The target is a HEPN domain-containing protein from Euryarchaeota, or possibly one domain of it, and the starting design is a 63-residue minibinder. All structures and outcomes described here are computed, not measured.

Target: MATEVEILLNDAHESLEAARVLLENGFYRDAISRAYYAMFYAASALLRAKGVVTKSHRGVIAKFGLEFVNMGIVEKYYAKALSLAETSRERADYDPTYRPSEEEAESIIEDAERFIERVEKALEELK

Starting design: MTDEEWKETYVAMAAIDDEYEEARRGDDEASPERARELSRLYDEYFGALQEYFREDYPEYRAR

Predicted complex (target, then binder):
């Protein structure tokens, strides 16, 4: 039976894969949204491993920053990646004039790839 | 914004979200007006944080 941490990590990887497929097919707004959720699920997994429970976008962003980035456990770059990706996701979901380029979508997907990798390292270090 | 100031922004955001979630999960005593105020306060801090990241955080470079 999979743990909550394992479930969230699987969701992160699944979202990343979806983002890549969307990128390949020219759906850049949707790719950005999926790339953000990949980071959201990864951050949630890391928080859950420390016994921090939060289910909202606001809570995940705030607690990830407080519990890992402020404490020097995870680098500041990843705090920036997560928070800017949330802003881009919000534009992708709600701003009909937002027409990101392939390069913008690809950049956020790369951020999500690195974010997941960093979280997996941090999870190993917590063991 | 200094390194100490952006870190305090996360402290504020977390405290605001904790109060918001407690008010939302509580019984019918929670004030909808307070919940809206907390949401606005969070967004204010979040916006300041993002301005800091845009101004002070160097663009990622592959290694």
């Amino acid at each position: 039976m999979a743990t909550e941490v394992e479930i969230l990590l699987n969701d992160a990887h699944e979202s990343l894969e979806a983002a890549r497929v969307l990128l390949e097919n020219g759906f850049y707004r949707d790719a950005i949204s999926r790339a953000y959720y990949a980071m959201f699920y990864a951050a949630s997994a890391l928080l859950r491993a420390k016994g921090v429970v939060t289910k909202s976008h606001r809570g995940v962003i705030a607690k990830f920053g407080l519990e890992f980035v402020n404490m020097g456990i995870v680098e500041k770059y990843y705090a920036k990646a997560l928070s800017l990706a949330e802003t881009s996701r919000e534009r992708a979901d709600y701003d009909p004039t937002y027409r990101p380029s392939e390069e913008e979508a690809e950049s956020i997907i790369e951020d999500a790839e690195r974010f997941i990798e960093r979280v997996e390292k941090a999870l190993e270090e917590l063991k | 914004m200094t390194d100490e100031e952006w870190k305090e922004t996360y402290v504020a955001m977390a405290a605001i979200d904790d109060e918001y979630e407690e008010a939302r999960r509580g019984d019918d005593e929670a004030s909808p007006e307070r919940a809206r105020e907390l949401s606005r306060l969070y967004d204010e801090y979040f916006g300041a944080l993002q301005e800091y990241f845009r101004e002070d955080y160097p663009e990622y470079r592959a290694r």

The binder lays two helices across a mostly helical target surface. On helix 1, Trp6 and Tyr10 cover a patch that includes target Ala62, Gly65, Val69 and Asn70. On helix 2, Tyr42, Phe46 and Phe53 rest on a stretch running from target Arg58 and Ile61 to Lys80, where Tyr57 of the following loop also lands. Binder Asp3, Asp18 and Asp43 form salt bridges with target Lys76, Lys63 and Arg58, respectively. Each mutant is built on, and compared with, the best binder so far, called the template.

## Mutant 1

Y10I/A14V/S39L replaces Tyr10, which lies on target Ala62, Gly65, Asn70 and Ala79; Ala14, against target Lys63; and Ser39, hydrogen-bonded to target Arg58. The mutant underperforms in silico. Ile10 and Val14 both reach target Leu66, but Ile10 misses target Ala79 and Leu39 merely leans on the arginine. Losing the flat ring or adding bulk at 39 may be responsible.

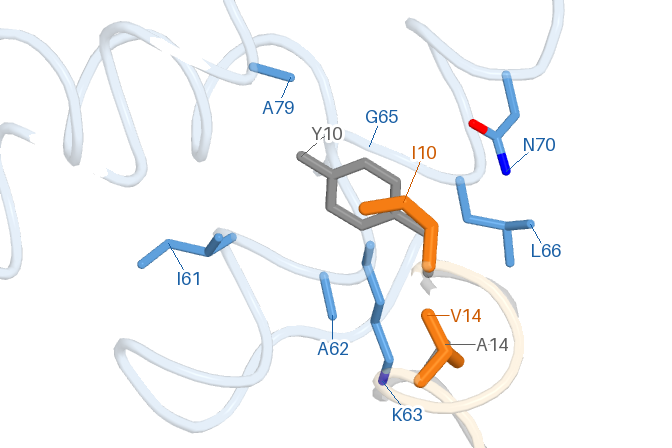
Y10I/A14V near target Ala62, Lys63, Gly65, Leu66 and Asn70, with old side chains gray, new ones orange and target residues blue. Dashes in these pictures mark polar contacts in a single prediction; the discussion ignores those that don't recur across predictions.

## Mutant 2

In W6M/Y42W, the outgoing Trp6 touches target Val69 and Lys76, while Tyr42 lies along target Arg58 and hydrogen-bonds to its backbone. The pair gives a predicted gain and becomes the template. Met6 keeps only the lysine contact. Trp42 gives up the hydrogen bond but spans target Arg58 and Ile61, and loop residue Tyr60 now meets target Lys80 and Asp111. The indole's broader nonpolar face plausibly helps, although neither mutation is tested alone.

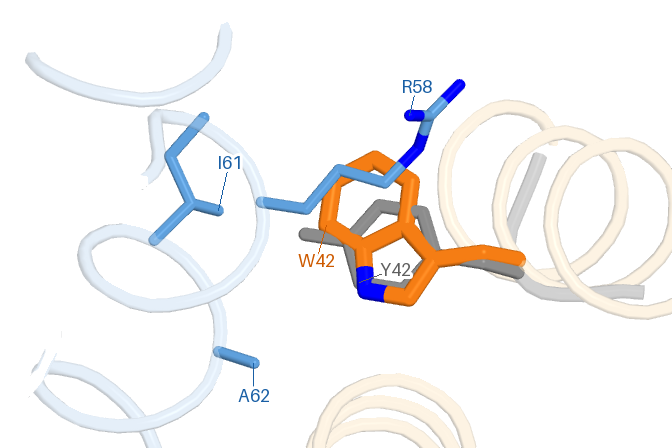
Y42W beside target Arg58, Ile61 and Ala62.

## Mutant 3

Y57E/Y60H exchanges two loop tyrosines, Tyr57 on target Lys76 and Lys80, and Tyr60 on target Tyr77, Lys80 and Asp111. The change is predicted to be neutral. Glu57 has no lasting partner and His60 retains only target Tyr77, suggesting that these loop contacts contribute little.

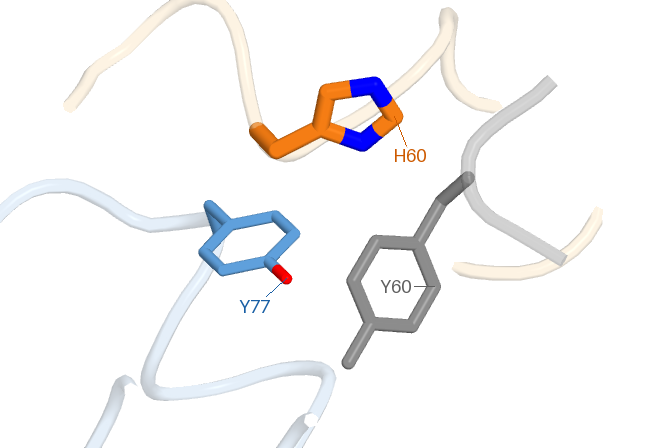
Y60H near target Tyr77, with the old binder overlaid on the new pose.

## Mutant 4

F53N/Y60L alters Tyr60 together with Phe53, which sits against target Ala79, Lys80 and Ser83. The ranking hardly moves. Both new residues touch target Leu84, Asn53 stays on target Lys80, and binder Asp56 forms a salt bridge with that lysine. This rearrangement may offset the missing rings.

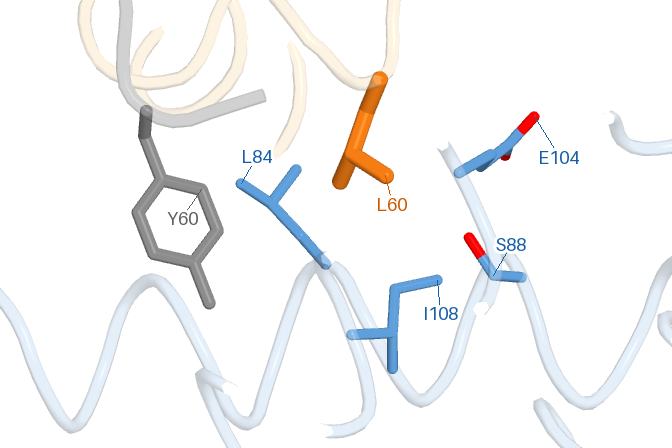
Y60L among target Leu84, Ser88, Glu104 and Ile108, with the old binder superimposed on the new pose.

## Mutant 5

Y10F/D27G takes the hydroxyl from Tyr10, now on target Ala62, Gly65 and Asn70, and the side chain from Asp27, a loop residue off the interface. The mutant matches the template in silico. Phe10 trades target Ala62 for Ala79 and keeps the other two, so the hydroxyl appears dispensable.

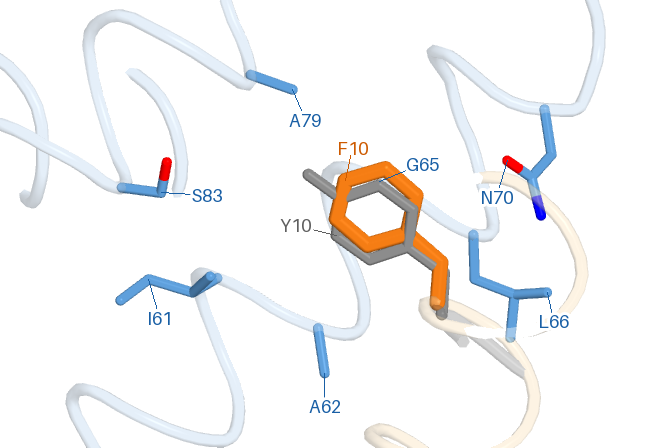
Y10F with target Ala62, Gly65, Asn70 and Ala79.

## Mutant 6

A14S/E21Q changes two helix 1 residues: Ala14, next to target Lys63, and Glu21, which grazes target Ser56. No predicted gain or loss results. Ser14 hydrogen-bonds to the lysine, Gln21 remains peripheral, and binder Tyr60 loses its packing. The new bond may do little more than replace one to water.

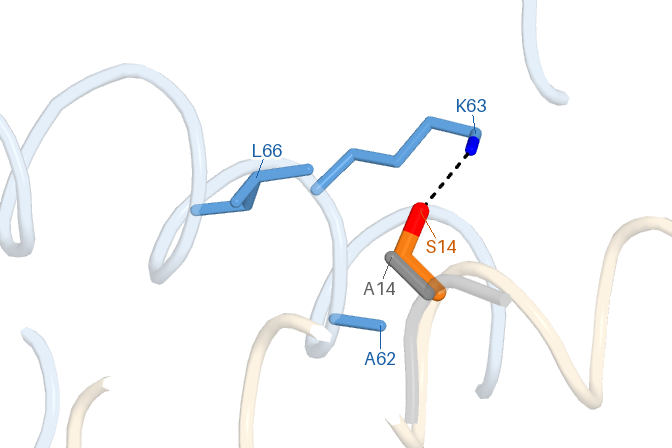
A14S beside target Ala62, Lys63 and Leu66.

## Mutant 7

L49H/Y60S replaces Leu49, a helix 2 residue that only brushes target Ser83, and Tyr60, with its hydrogen bond to target Asp111. This mutant ranks worse. His49 adds no contact, Ser60 disengages, and binder Phe46 and Phe53 slip off target Glu86 and Ser83, respectively. Since position 60 has tolerated other replacements, the likelier cause is the polar histidine disturbing neighboring side chains.

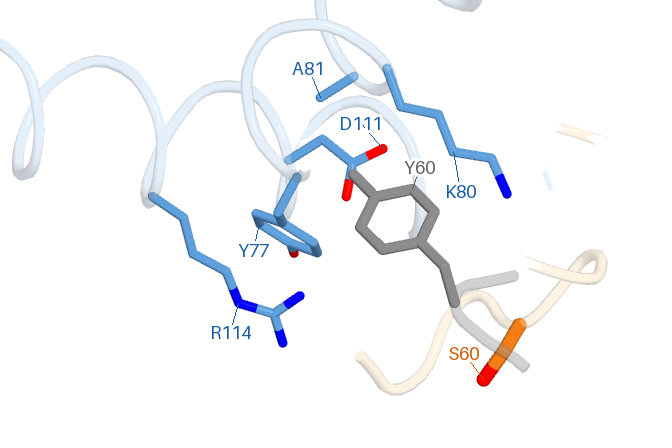
Y60S near target Tyr77, Lys80 and Asp111.

## Mutant 8

S39T/L49Y enlarges Ser39, the hydrogen-bond partner of target Arg58, and Leu49, at the edge of target Ser83. A large predicted loss follows. Tyr49 settles against the serine, but Thr39 scarcely reaches the arginine. Elsewhere, binder Asp43 loses its salt bridge to target Arg58 and binder Trp42 leaves target Ile61. Extra bulk at either position may shift helix 2 out of place.

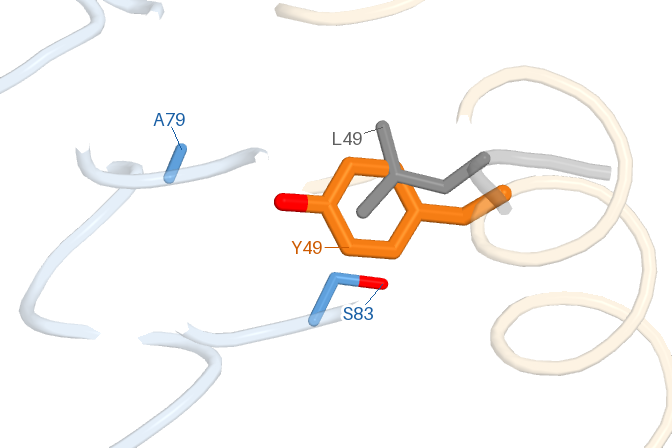
L49Y beside target Ala79 and Ser83.

## Mutant 9

Y10F/D17E/Y60S changes Tyr10 over target Gly65, Asp17 against target Arg58, and Tyr60 by target Asp111. Together they are predicted to be neutral. Phe10 again reaches target Ala79, the longer Glu17 hydrogen-bonds to target Ser56 and touches Gly59, and Ser60 has no partner. Tolerance of Y60S here further implicates L49H in mutant 7, although Glu17 could be compensating.

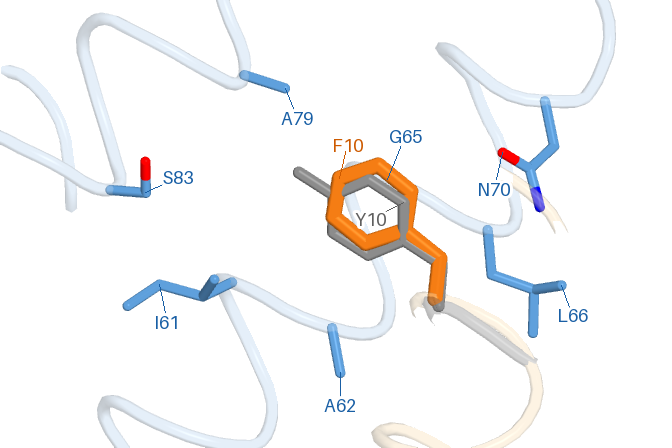
Y10F amid target Ile61, Gly65, Asn70 and Ala79.

## Mutant 10

Y10F/S39A/A62N removes hydroxyls from Tyr10, over target Gly65, and Ser39, bonded to target Arg58. It also replaces the binder's own Ala62, a loop residue away from the target. The mutant outperforms the template in silico and takes its place. Phe10 sits as in earlier mutants, Ala39 hardly touches the arginine, and Asn62 makes no steady contact, so the interface offers no clear explanation. Y10F has twice appeared in neutral mutants, which points to the other mutations or the combination. Alanine may stabilize helix 2.

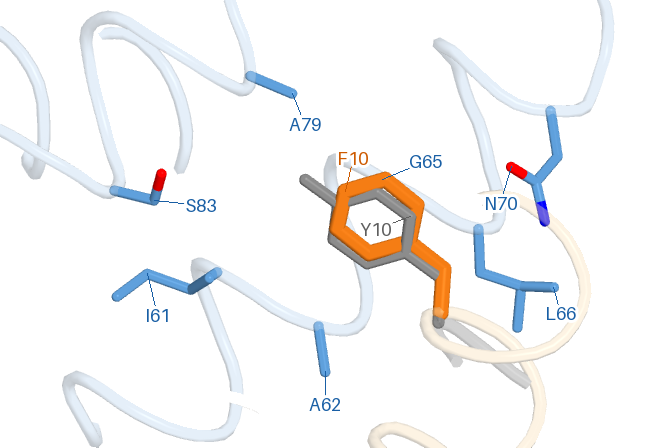
Y10F next to target Gly65, Leu66, Asn70 and Ala79.

## Mutant 11

V11A/Q50N shortens Val11, on the fringe of target Leu66 and Asn70, and Gln50, which hydrogen-bonds to target Thr87 and the backbone of Ser83. The mutant ranks level with the template. Ala11 stays marginal, while Asn50 loses the backbone bond but keeps target Thr87 and rests on Ser83 and Leu84. Either amide seems to suit this partly polar patch.

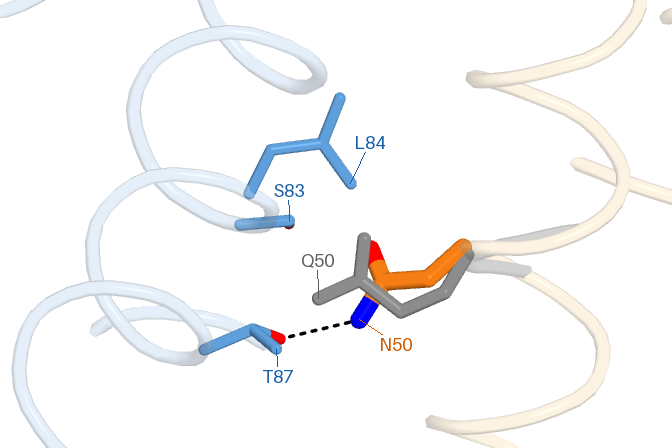
Q50N with target Ser83, Leu84 and Thr87.

## Mutant 12

F53W/D56E extends two helix 2 residues: Phe53, on target Ala79 and Lys80, and Asp56, now salt-bridged to target Lys76. The pair is predicted to be beneficial and is carried forward. Trp53 keeps both contacts, adds target Lys76 and Leu84, and hydrogen-bonds to target Ser83, while Glu56 preserves the salt bridge. An indole can cover the nonpolar stems of lysines while donating a hydrogen bond, making it the likelier contributor, though it is not isolated.

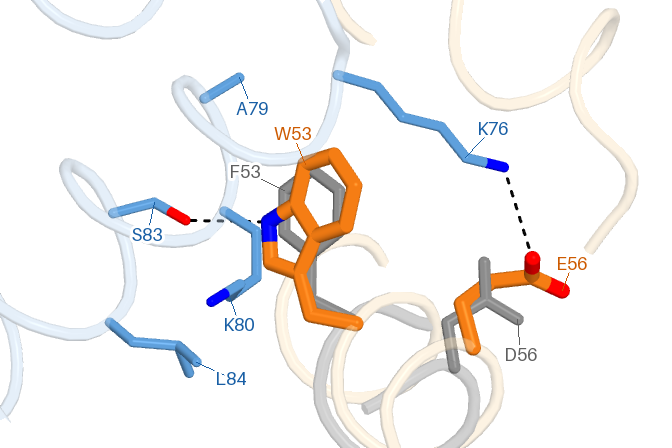
F53W/D56E with target Lys76, Ala79, Lys80, Ser83 and Leu84.

## Mutant 13

Y52F/Y57F/Y60S replaces three tyrosines. Tyr52 hydrogen-bonds to target Lys76, Tyr57 lies on target Tyr77 and Lys80, and Tyr60 hydrogen-bonds to those two and to target Asp111. The ranking is essentially unchanged. Phe52 and Ser60 make only glancing contact, whereas Phe57 adds target Lys76. The lost bonds are probably exposed enough for water to replace them.

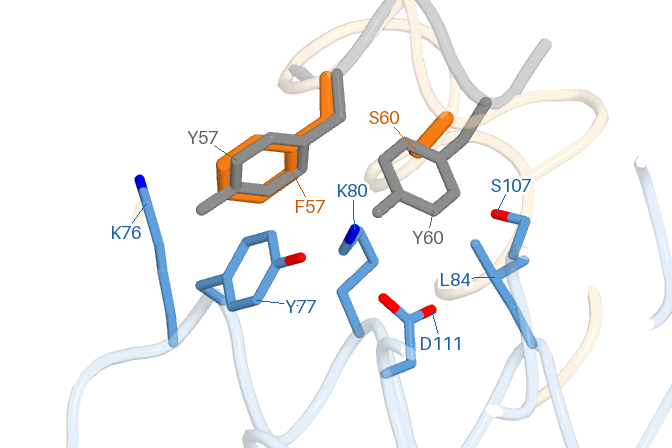
Y57F/Y60S near target Lys76, Tyr77, Lys80 and Asp111.

## Mutant 14

E33A/Y52F changes Glu33, a helix 2 residue off the interface, and Tyr52, the partner of target Lys76. The predicted effect is negligible. Ala33 remains out of contact and Phe52 again loses the hydrogen bond, perhaps harmlessly because binder Asp3 and Glu56 already engage that lysine.

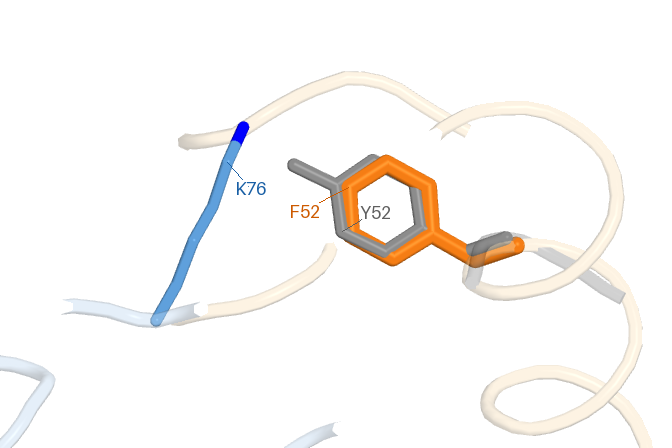
Y52F beside target Lys76.

## Mutant 15

F10L/D43Q replaces Phe10, on target Gly65, Asn70 and Ala79, and Asp43, salt-bridged to target Arg58. The combination is predicted to be deleterious. Leu10 falls short of target Ala79, and uncharged Gln43 finds no partner. Either could matter: glycine leaves a shallow surface suited to a flat ring, and the arginine loses a countercharge.

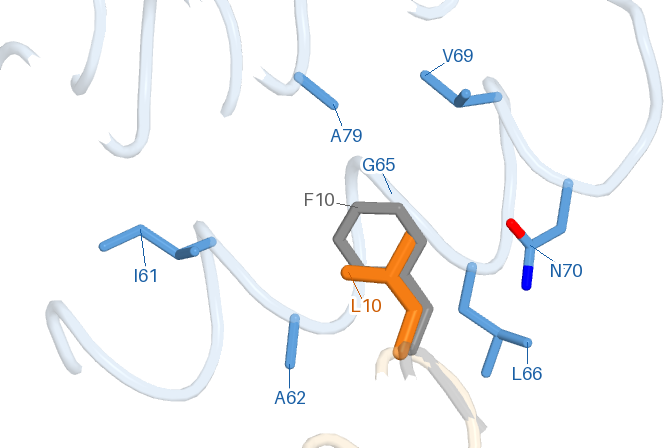
F10L with target Gly65, Asn70 and Ala79.

## Mutant 16

V11F/E21G/F46M alters Val11 and Glu21, which skim target Leu66 and Ser56, respectively, and Phe46, seated on target Ile61 and Ser83. The mutant ranks far worse. Phe11 gains packing on the leucine, but Gly21 makes no contact and Met46 loses the isoleucine. As in mutant 8, binder Trp42 leaves target Ile61 and binder Asp43 parts from target Arg58. The Phe46 ring may hold this region together, although glycine could also weaken helix 1 and Phe11 could shift it.

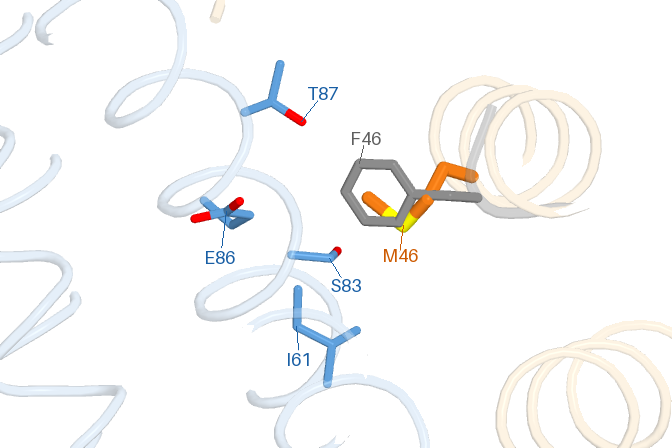
F46M near target Ile61, Ser83, Glu86 and Thr87.

## Final design

The best design is mutant 12, which carries W6M/Y10F/S39A/Y42W/F53W/D56E/A62N. It ranks far better than the starting design in silico, and its interface is predicted with confidence.

Final sequence: MTDEEMKETFVAMAAIDDEYEEARRGDDEASPERARELARLWDEYFGALQEYWREEYPEYRNR

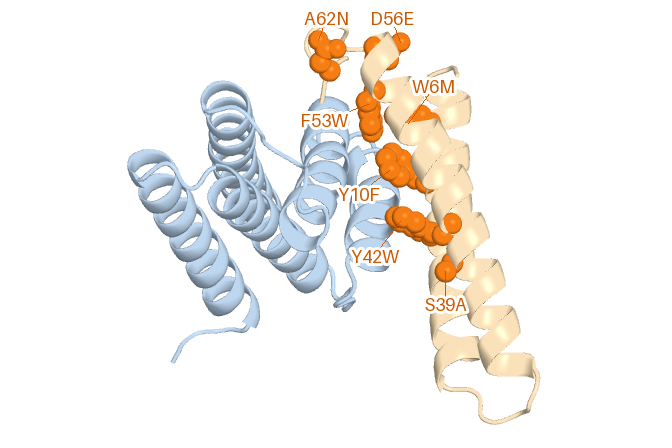
The final complex, with the target pale blue, the binder pale orange and side chains that differ from the start as orange spheres.

Overall, the predictions favor a row of aromatic binder side chains: Phe or Tyr at 10 over target Gly65, Trp42 and Phe46 on target Ile61, and Trp53 between target Lys76 and Leu84. They also favor an acid at 43 facing target Arg58, an amide at 50 facing target Thr87, a small residue at 39 and leucine at 49. Acids at 3, 18 and 56 complement the target's lysines, though their charges are never removed, while binder positions 52, 57 and 60 appear permissive.

The predictions disfavor aliphatic residues at 10 or 46, added bulk at 39, rings at 49 and loss of the charge at 43, each seen only alongside other mutations. Above all, they favor keeping the binder seated on target Arg58 and Ile61, since both large predicted losses disrupt that region.